Mutating a minibinder against a putative transcriptional regulator

The target was a putative transcriptional regulator from Micrococcales.

Target sequence: MRSAILSLLADGPANGYGLMKGIEERSGGIWRPSPGSVYPTLQQLTDEGLLEEVTTDGRAEHRLTDAGRNHVEEHREALDAAWAQLDESADEHVAFLQSMRKLVGVLKQLARDGSPEQRAAATAKVDALRKELYLLLAED

Starting minibinder sequence: SSAEEELEEFIAVLRKLAGKAIRRATRRARRAQRKFPGEAADLEEALEAKIEWIRRQFRDFEEELR

This is the structural model for those sequences.
Amino acid sequence: MRSAILSLLADGPANGYGLMKGIEERSGGIWRPSPGSVYPTLQQLTDEGLLEEVTTDGRAEHRLTDAGRNHVEEHREALDAAWAQLDESADEHVAFLQSMRKLVGVLKQLARDGSPEQRAAATAKVDALRKELYLLLAED
Amino acid sequence: SSAEEELEEFIAVLRKLAGKAIRRATRRARRAQRKFPGEAADLEEALEAKIEWIRRQFRDFEEELR
């Protein structure tokens, strides 16, 4: 949580709601933090001297202090590593899942509209695929 | 029925692949935690978010198959 908040505030001031939305957007929807985790972390970082509260148009926002900016630069590799945990949208298992969703769509169409010959061929191909998937699991 | 048996076997494969994805994410997070011990709590939190996301993707697809 600390790393995400510090990284986002390096781009400019934000309030707690803006930080929650920023984390969700930057993680591609993988991480959806709650107020119960964000606001206590903001208070802790403020108490550490890394953030300060500022008022813009009657709304309270947080920004990095000079110490906060120095902290971000000193720990940049670690902050990037935290984001990298969440930037796995090209994860091979998820990409495989998306390919399987497409395959199931075609199989449902064949079951609905296919000829007996097309359905028989599809069954043989699905059986072969299932066996190959078991071989992949065994490689681990 | 035979068709029901084949569907349940396919779902079992999907569950094993989800477990493999989770173990891979766990190994990556542990490697990062050893490299950056000061950020271990943040890396753990990110891992928990990733695991929940992986589980949700596969669970939603299992429901579509049924």
């Amino acid at each position: 949580m600390r790393s995400a908040i510090l990284s986002l505030l390096a781009d400019g001031p934000a309030n707690g709601y803006g930080l929650m939305k920023g984390i969700e957007e930057r993680s591609g929807g993988i991480w959806r933090p709650s107020p119960g985790s964000v606001y206590p972390t903001l208070q802790q970082l403020t108490d550490e001297g890394l953030l300060e509260e500022v008022t813009t148009d009657g709304r309270a926002e947080h920004r990095l202090t000079d110490a906060g900016r120095n902290h971000v630069e000193e720990h940049r590799e670690a902050l990037d590593a935290a984001w990298a945990q969440l930037d796995e949208s090209a994860d091979e298992h998820v990409a495989f899942l998306q390919s399987m969703r497409k395959l199931v769509g075609v199989l449902k169409q064949l079951a609905r509209d296919g000829s007996p010959e097309q359905r028989a061929a599809a069954t043989a191909k699905v059986d072969a695929l299932r066996k190959e998937l078991y071989l992949l699991l065994a490689e681990d | 029925s035979s068709a029901e048996e084949e569907l349940e076997e396919f779902i079992a494969v999907l569950r094993k692949l989800a477990g493999k994805a989770i173990r891979r994410a766990t190994r990556r997070a542990r490697r990062a935690q050893r490299k950056f011990p000061g950020e271990a709590a943040d890396l753990e939190e990110a891992l928990e978010a990733k695991i929940e996301w992986i589980r949700r993707q596969f669970r939603d697809f299992e429901e579509e198959l049924r």

However plausible they seem, all structures and binding effects described here were computed, not measured.

The first candidate, p.Phe10Ala/p.Phe36Leu, came out far behind the starting design in the prediction. Phe10, in the binder's first helix, had rested on target Met100, and Phe36, in the loop between its helices, had covered target Glu77, Ala78 and Ala81. With both rings gone, the binder could not be placed reliably. Lost nonpolar surface was a likely cause, though neither mutation was tested alone. The starting design remained the reference, the best design so far and the basis for the next candidate.

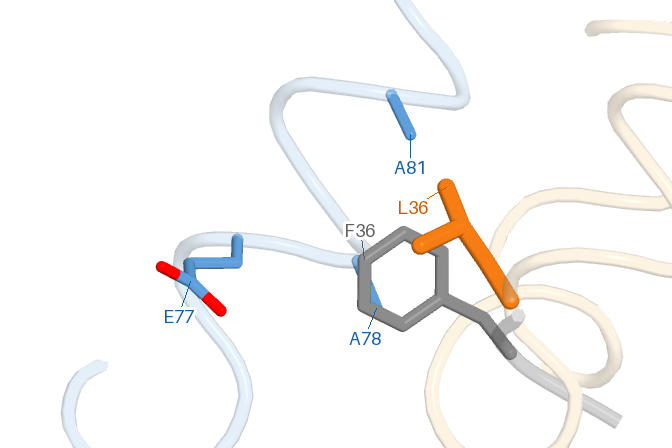
The p.Phe36Leu mutation is overlaid on the earlier pose, with the old side chain gray, the new one orange and target Glu77, Ala78 and Ala81 blue. Dashes in these pictures mark polar contacts in a single prediction; a bond that most other predictions lack is treated as absent in the text.

With p.Glu39Phe/p.Ala46Pro, predicted binding was greatly reduced. The binder's loop residue Glu39 had touched target Ala78, and Ala46, in its second helix, had touched target Leu86. No dependable pose emerged. Proline lacks the backbone hydrogen-bond donor that a helix needs and may have distorted this one, although the bulky Phe39 could also have contributed.

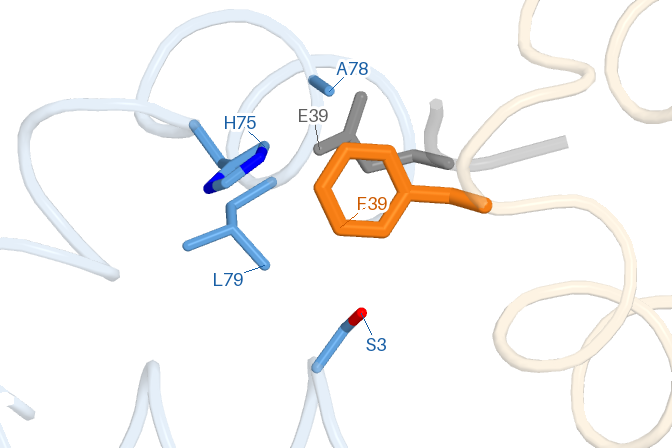
The p.Glu39Phe mutation is shown with target Ser3, His75, Ala78 and Leu79.

Computed binding went down with p.Glu64Leu. Near the end of the binder's second helix, Glu64 had hydrogen-bonded through its backbone to target Lys108. The new pose was uncertain, but leucine keeps those backbone atoms, so losing a negative charge near target Arg101 and Lys108 seemed a likelier explanation.

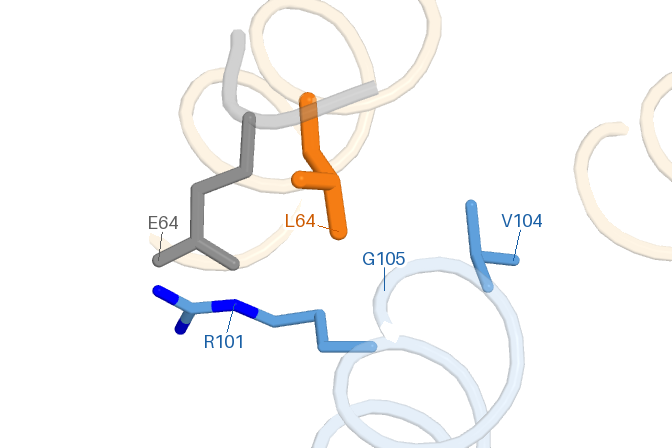
The p.Glu64Leu mutation appears beside target Arg101, Val104 and Gly105.

The candidate p.Glu39His/p.Ala46Val/p.Gln57Glu improved predicted binding and became the reference. In the binder's loop, His39 kept the contact with target Ala78 and added packing and a hydrogen bond to target His75. The branched Val46 reached target Trp31, Ala82 and Gln85 as well as Leu86. Farther along the second helix, Glu57 formed a salt bridge with target Arg101, which the neutral glutamine had only grazed. Any of these gains could have helped offset the loss of a salt bridge between binder Glu6 and target Arg130.

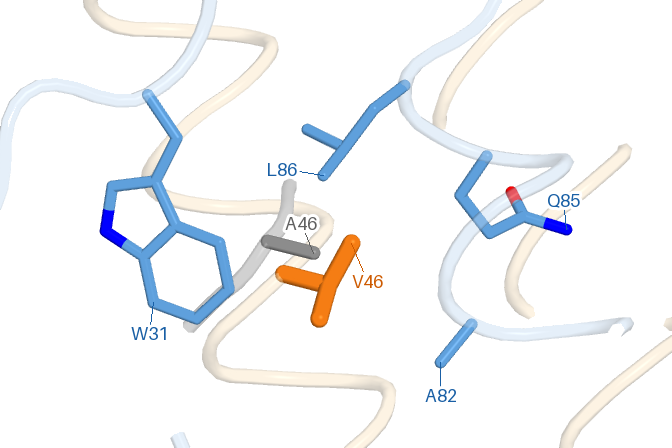
The p.Ala46Val mutation is shown among target Trp31, Ala82, Gln85 and Leu86.

Predicted binding was essentially unchanged by p.Phe61Tyr, which was not kept. In the binder's second helix, Phe61 had lain against target Leu97, Met100, Arg101 and Val104. Tyrosine retained only Leu97 and Arg101, and binder Glu64 lost its bond to target Lys108. An added hydroxyl apparently offered nothing on this largely nonpolar patch.

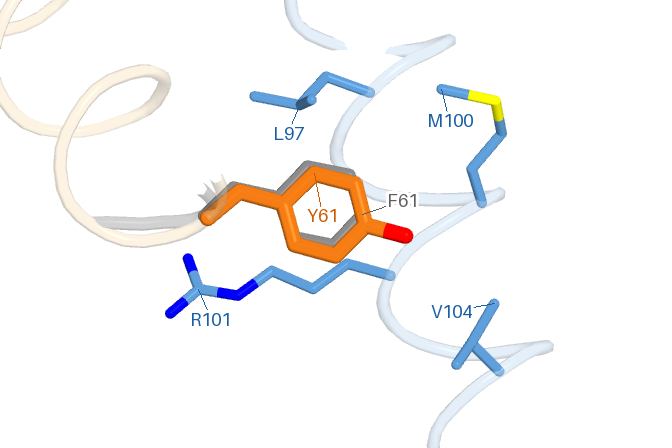
The p.Phe61Tyr mutation is shown with target Leu97, Met100, Arg101 and Val104.

The candidate p.Arg28Trp/p.Trp53Arg was expected to be a much weaker binder. Arg28, in the first helix, had hydrogen-bonded to the backbone of target Ala84, while Trp53, in the second, had spread across target Ile30, Glu88 and Val94. No trustworthy complex was obtained. A flexible, charged arginine was probably a poor substitute for the broad ring, but its effect could not be separated from that of Trp28.

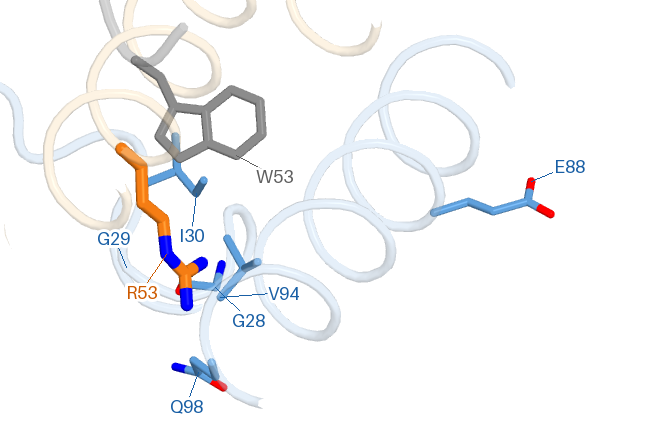
The p.Trp53Arg mutation appears with nearby target residues, including Ile30, Glu88 and Val94.

For p.Leu17Tyr/p.Arg28Gly/p.Phe36Leu, computed binding fell sharply. Leu17, in the binder's first helix, had fitted against target His93 and Phe96. The new pose was too uncertain to interpret, but tyrosine might have crowded that site, glycine might have loosened the helix while giving up the bond to target Ala84, and Leu36 again deprived the loop of its aromatic ring.

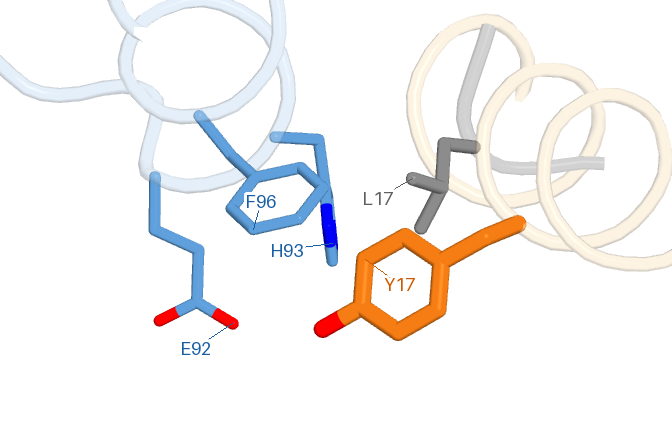
The p.Leu17Tyr mutation is overlaid on the earlier pose beside target Glu92, His93 and Phe96.

The single mutation p.Ala29Val came out ahead in the prediction and was carried forward. In the binder's first helix, Ala29 had made a backbone hydrogen bond to target Gln85. Valine packed against that residue instead, suggesting that a little more nonpolar bulk suited the site. Elsewhere, binder Glu57 traded its salt bridge for a hydrogen bond to target Gln98, and binder Arg28 and Val46 lost their respective bond to target Ala84 and contact with target Ala82.

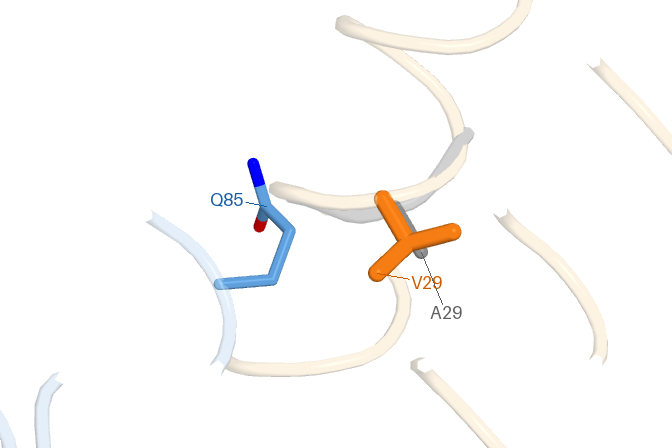
The p.Ala29Val mutation is shown next to target Gln85.

With p.Arg24Ser, predicted binding stayed about level, and the reference was retained. This first-helix arginine had only brushed target Ala90 and Asp91, and serine still brushed Asp91, so there was probably little to lose. Contacts from binder Lys50 to target Ile30 and from binder Phe58 to target Leu97 disappeared without evident cost.

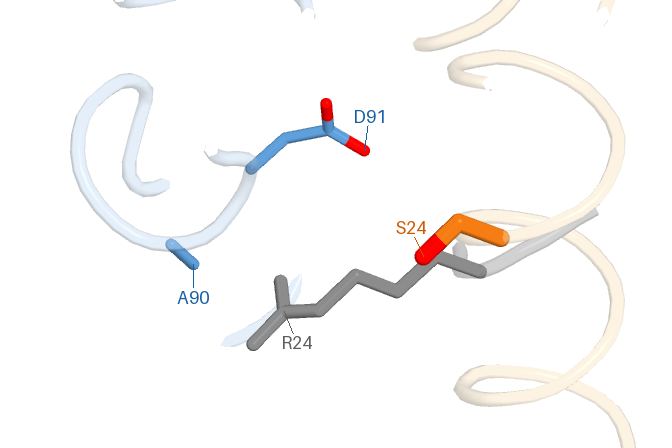
The p.Arg24Ser mutation appears near target Ala90 and Asp91.

The mutation p.Ala3Pro made no appreciable difference to computed binding and was set aside. Neither residue held a lasting contact with the target. Proline is often tolerated in the first turn of a helix, which may explain the contrast with the candidate carrying Pro46.

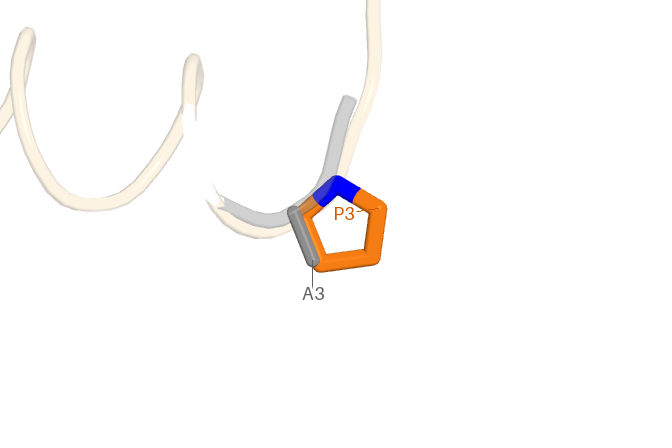
The p.Ala3Pro mutation is shown with no target residue close enough to draw.

The candidate p.Phe10Thr roughly tied with the reference in the prediction and was not adopted. Threonine gave up the contact with target Met100, while binder Arg24 and Glu57 gained salt bridges to target Asp91 and Arg101, respectively. The ring thus seemed dispensable here, which cast some suspicion on p.Phe36Leu in the first candidate.

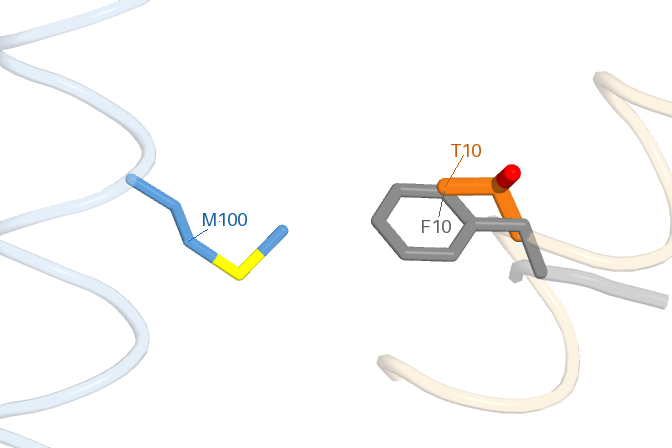
The p.Phe10Thr mutation is shown beside target Met100.

Predicted binding dropped steeply with p.Arg28Tyr/p.Val46Ser. Binder Val46 had nestled among target Trp31, Gln85 and Leu86, whereas Arg28 now only skimmed the target. No reliable pose was found. A small polar serine would plausibly fill the valine's site poorly, yet every candidate that replaced Arg28 had fallen far behind, so either mutation could have been responsible.

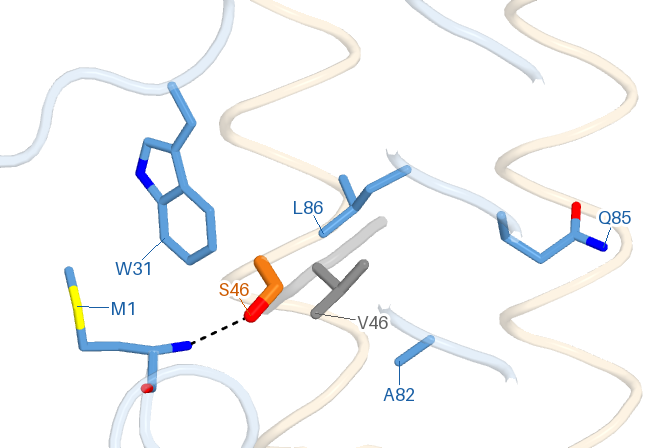
The p.Val46Ser mutation appears among target Met1, Trp31, Ala82, Gln85 and Leu86.

The second-helix pair p.Arg56Gln/p.Phe58Val was expected to give a weaker binder. Glutamine removed a positive charge near target Arg32 but also the packing against it, and valine scarcely reached target Leu97, on which Phe58 had rested. Binder His39 and Glu57 also lost their hydrogen bonds. These losses apparently outweighed both the relief of repulsion and new contacts from binder Leu14 and Leu17.

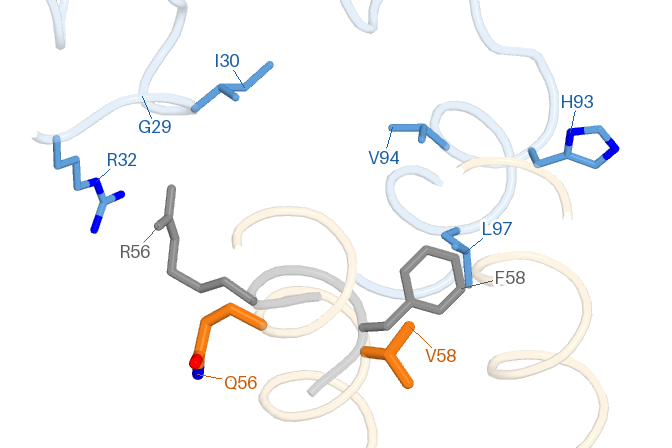
The p.Arg56Gln/p.Phe58Val pair is shown with target residues including Ile30, Arg32 and Leu97.

Computed binding held steady with p.Phe10Met, so the reference stood. Although nonpolar, methionine made no persistent contact with target Met100. Binder Leu17 picked up target His93, and binder Glu57 regained its salt bridge to target Arg101. As with threonine, the interface seemed able to manage without this ring.

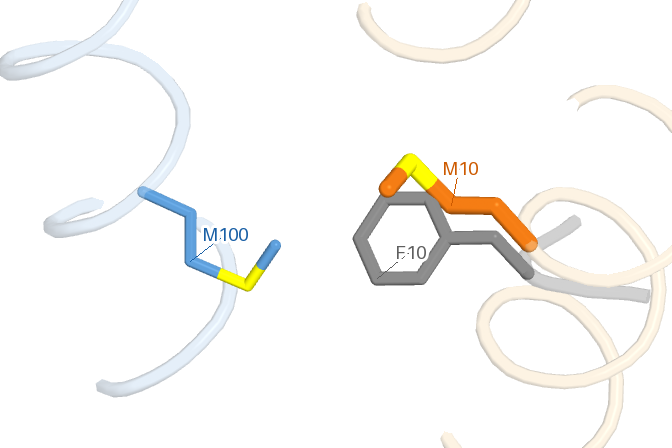
The p.Phe10Met mutation appears beside target Met100.

The candidate p.Glu57Leu/p.Phe58Leu left predicted binding about the same and was not kept. Binder Leu57 replaced the hydrogen bond to target Gln98 with packing against target Leu97 and Gln98. Binder residues 58 and 61 lost contact with Leu97, while binder Leu14 gained it. Nonpolar coverage of this patch seemed simply to have been redistributed.

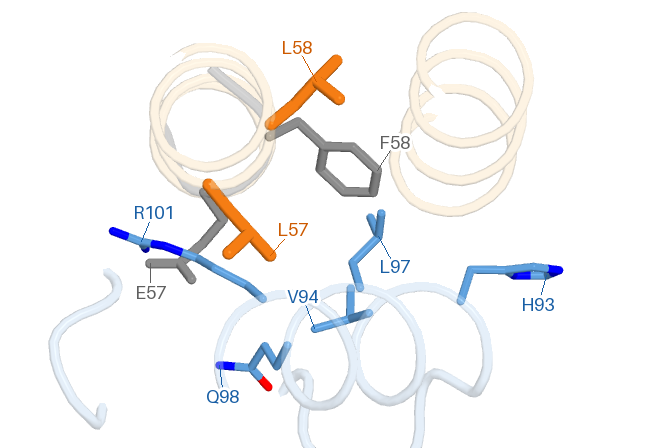
The p.Glu57Leu/p.Phe58Leu pair is shown with target His93, Val94, Leu97, Gln98 and Arg101.

With p.Lys35His/p.Glu45Trp, the design came out behind in the prediction. Binder position 35, at the end of the first helix, had no stable target contact before or after. In the second helix, Glu45 had hydrogen-bonded to the backbone of target Met1, which tryptophan merely grazed. Despite some new contacts elsewhere, binder His39 lost its bond to target His75 and binder Val46 lost target Trp31, suggesting a disturbed local fit.

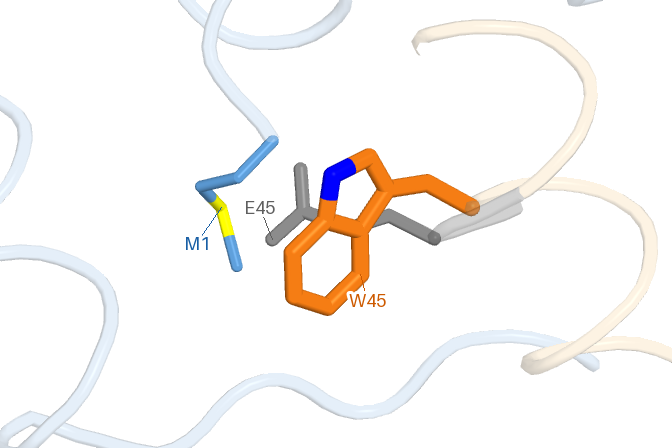
The p.Glu45Trp mutation is shown next to target Met1.

Computed binding went up with p.Val13Ala/p.Ala18Glu, which became the reference. Neither first-helix position had a steady target contact before or after. Binder Leu17 gained target His93 and binder Lys50 lost target Ile30, but these shifts did not clearly explain the result. An indirect effect was possible, since alanine favors helices more than valine does.

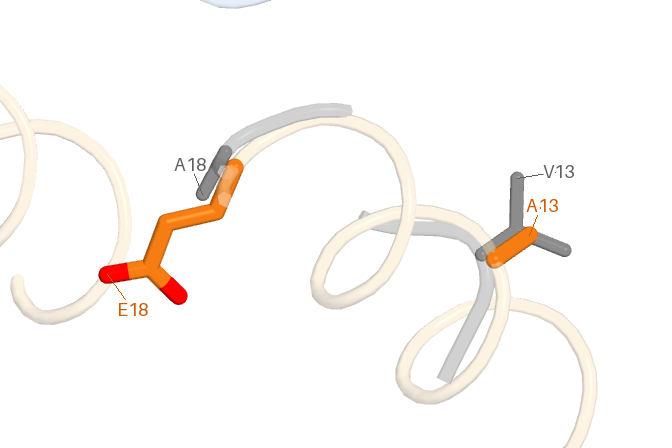
The p.Val13Ala/p.Ala18Glu pair is shown with no target residue near enough to draw.

Predicted binding was reduced by p.Phe36Tyr/p.Asp42Glu/p.Val46Leu. Binder Tyr36 kept the loop's contacts, and Glu42, early in the second helix, still engaged target Arg2 and Ser3. Binder Leu46 gained target Ala82 but lost Gln85, whose backbone also lost a hydrogen bond from binder Lys50. All three side chains had grown, so together they may have strained a close fit.

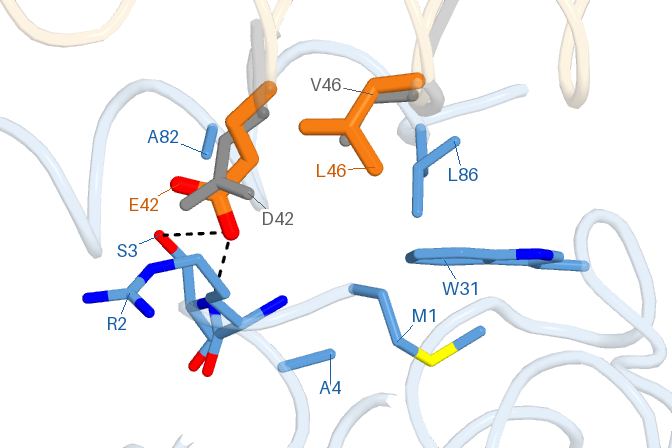
The p.Asp42Glu/p.Val46Leu mutations appear with target residues including Arg2, Ser3, Trp31, Ala82 and Leu86.

The mutation p.Arg24Val left computed binding practically unchanged and was not retained. In this reference, binder Arg24 had hydrogen-bonded to the backbone of target Ala90, whereas valine made only a glancing contact with target His93. Like the serine result, this suggested that the arginine contributed little.

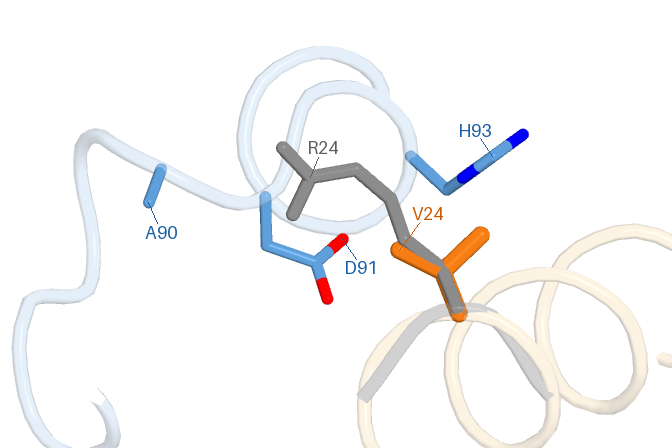
The p.Arg24Val mutation is shown with target Ala90, Asp91 and His93.

The best design overall carried p.Val13Ala/p.Ala18Glu/p.Ala29Val/p.Glu39His/p.Ala46Val/p.Gln57Glu. It had a confidently modelled interface and was expected to be a much stronger binder than the starting design.

Final sequence: SSAEEELEEFIAALRKLEGKAIRRATRRVRRAQRKFPGHAADLEEVLEAKIEWIRREFRDFEEELR

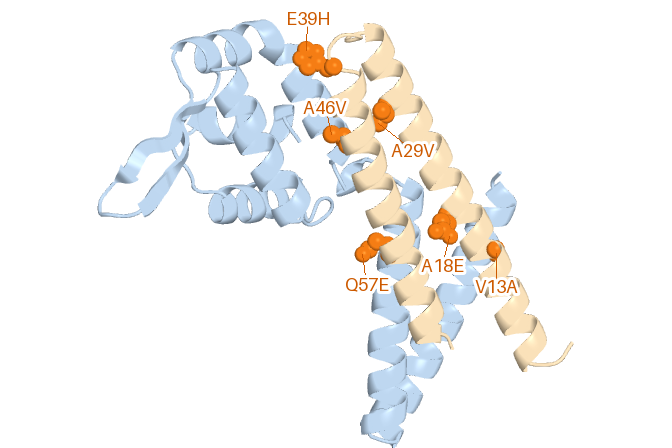
The whole final complex is shown with the target pale blue, the binder pale orange and the side chains that differ from the start as orange spheres.

Taken together, the predictions favored a binder with large nonpolar side chains spread along the target. Binder Phe36 covered target Glu77, Ala78 and Ala81, binder Trp53 covered target Ile30, Glu88 and Val94, and binder Leu17 met target His93 and Phe96. Binder Phe58, Phe61 and Leu65 lined the target helix from Leu97 to Val104. Compact valines were favored at binder position 29, against target Gln85, and at position 46, against target Trp31 and Leu86, although only the gain from Val29 was isolated.

The favored polar contacts joined binder His39 to target His75, binder Asp42 and Glu45 to the target's first three residues, and binder Glu57 and Glu64 to the target patch of Gln98, Arg101 and Lys108. Binder positions 3, 10 and 24 tolerated the single mutations tried. The predictions argued against replacing Glu64 with leucine. Less directly, because these mutations came in combinations, they also argued against removing the rings at binder positions 36 and 53, replacing Arg28, putting tyrosine at 17 or tryptophan at 45, and using proline, serine or the larger leucine at 46.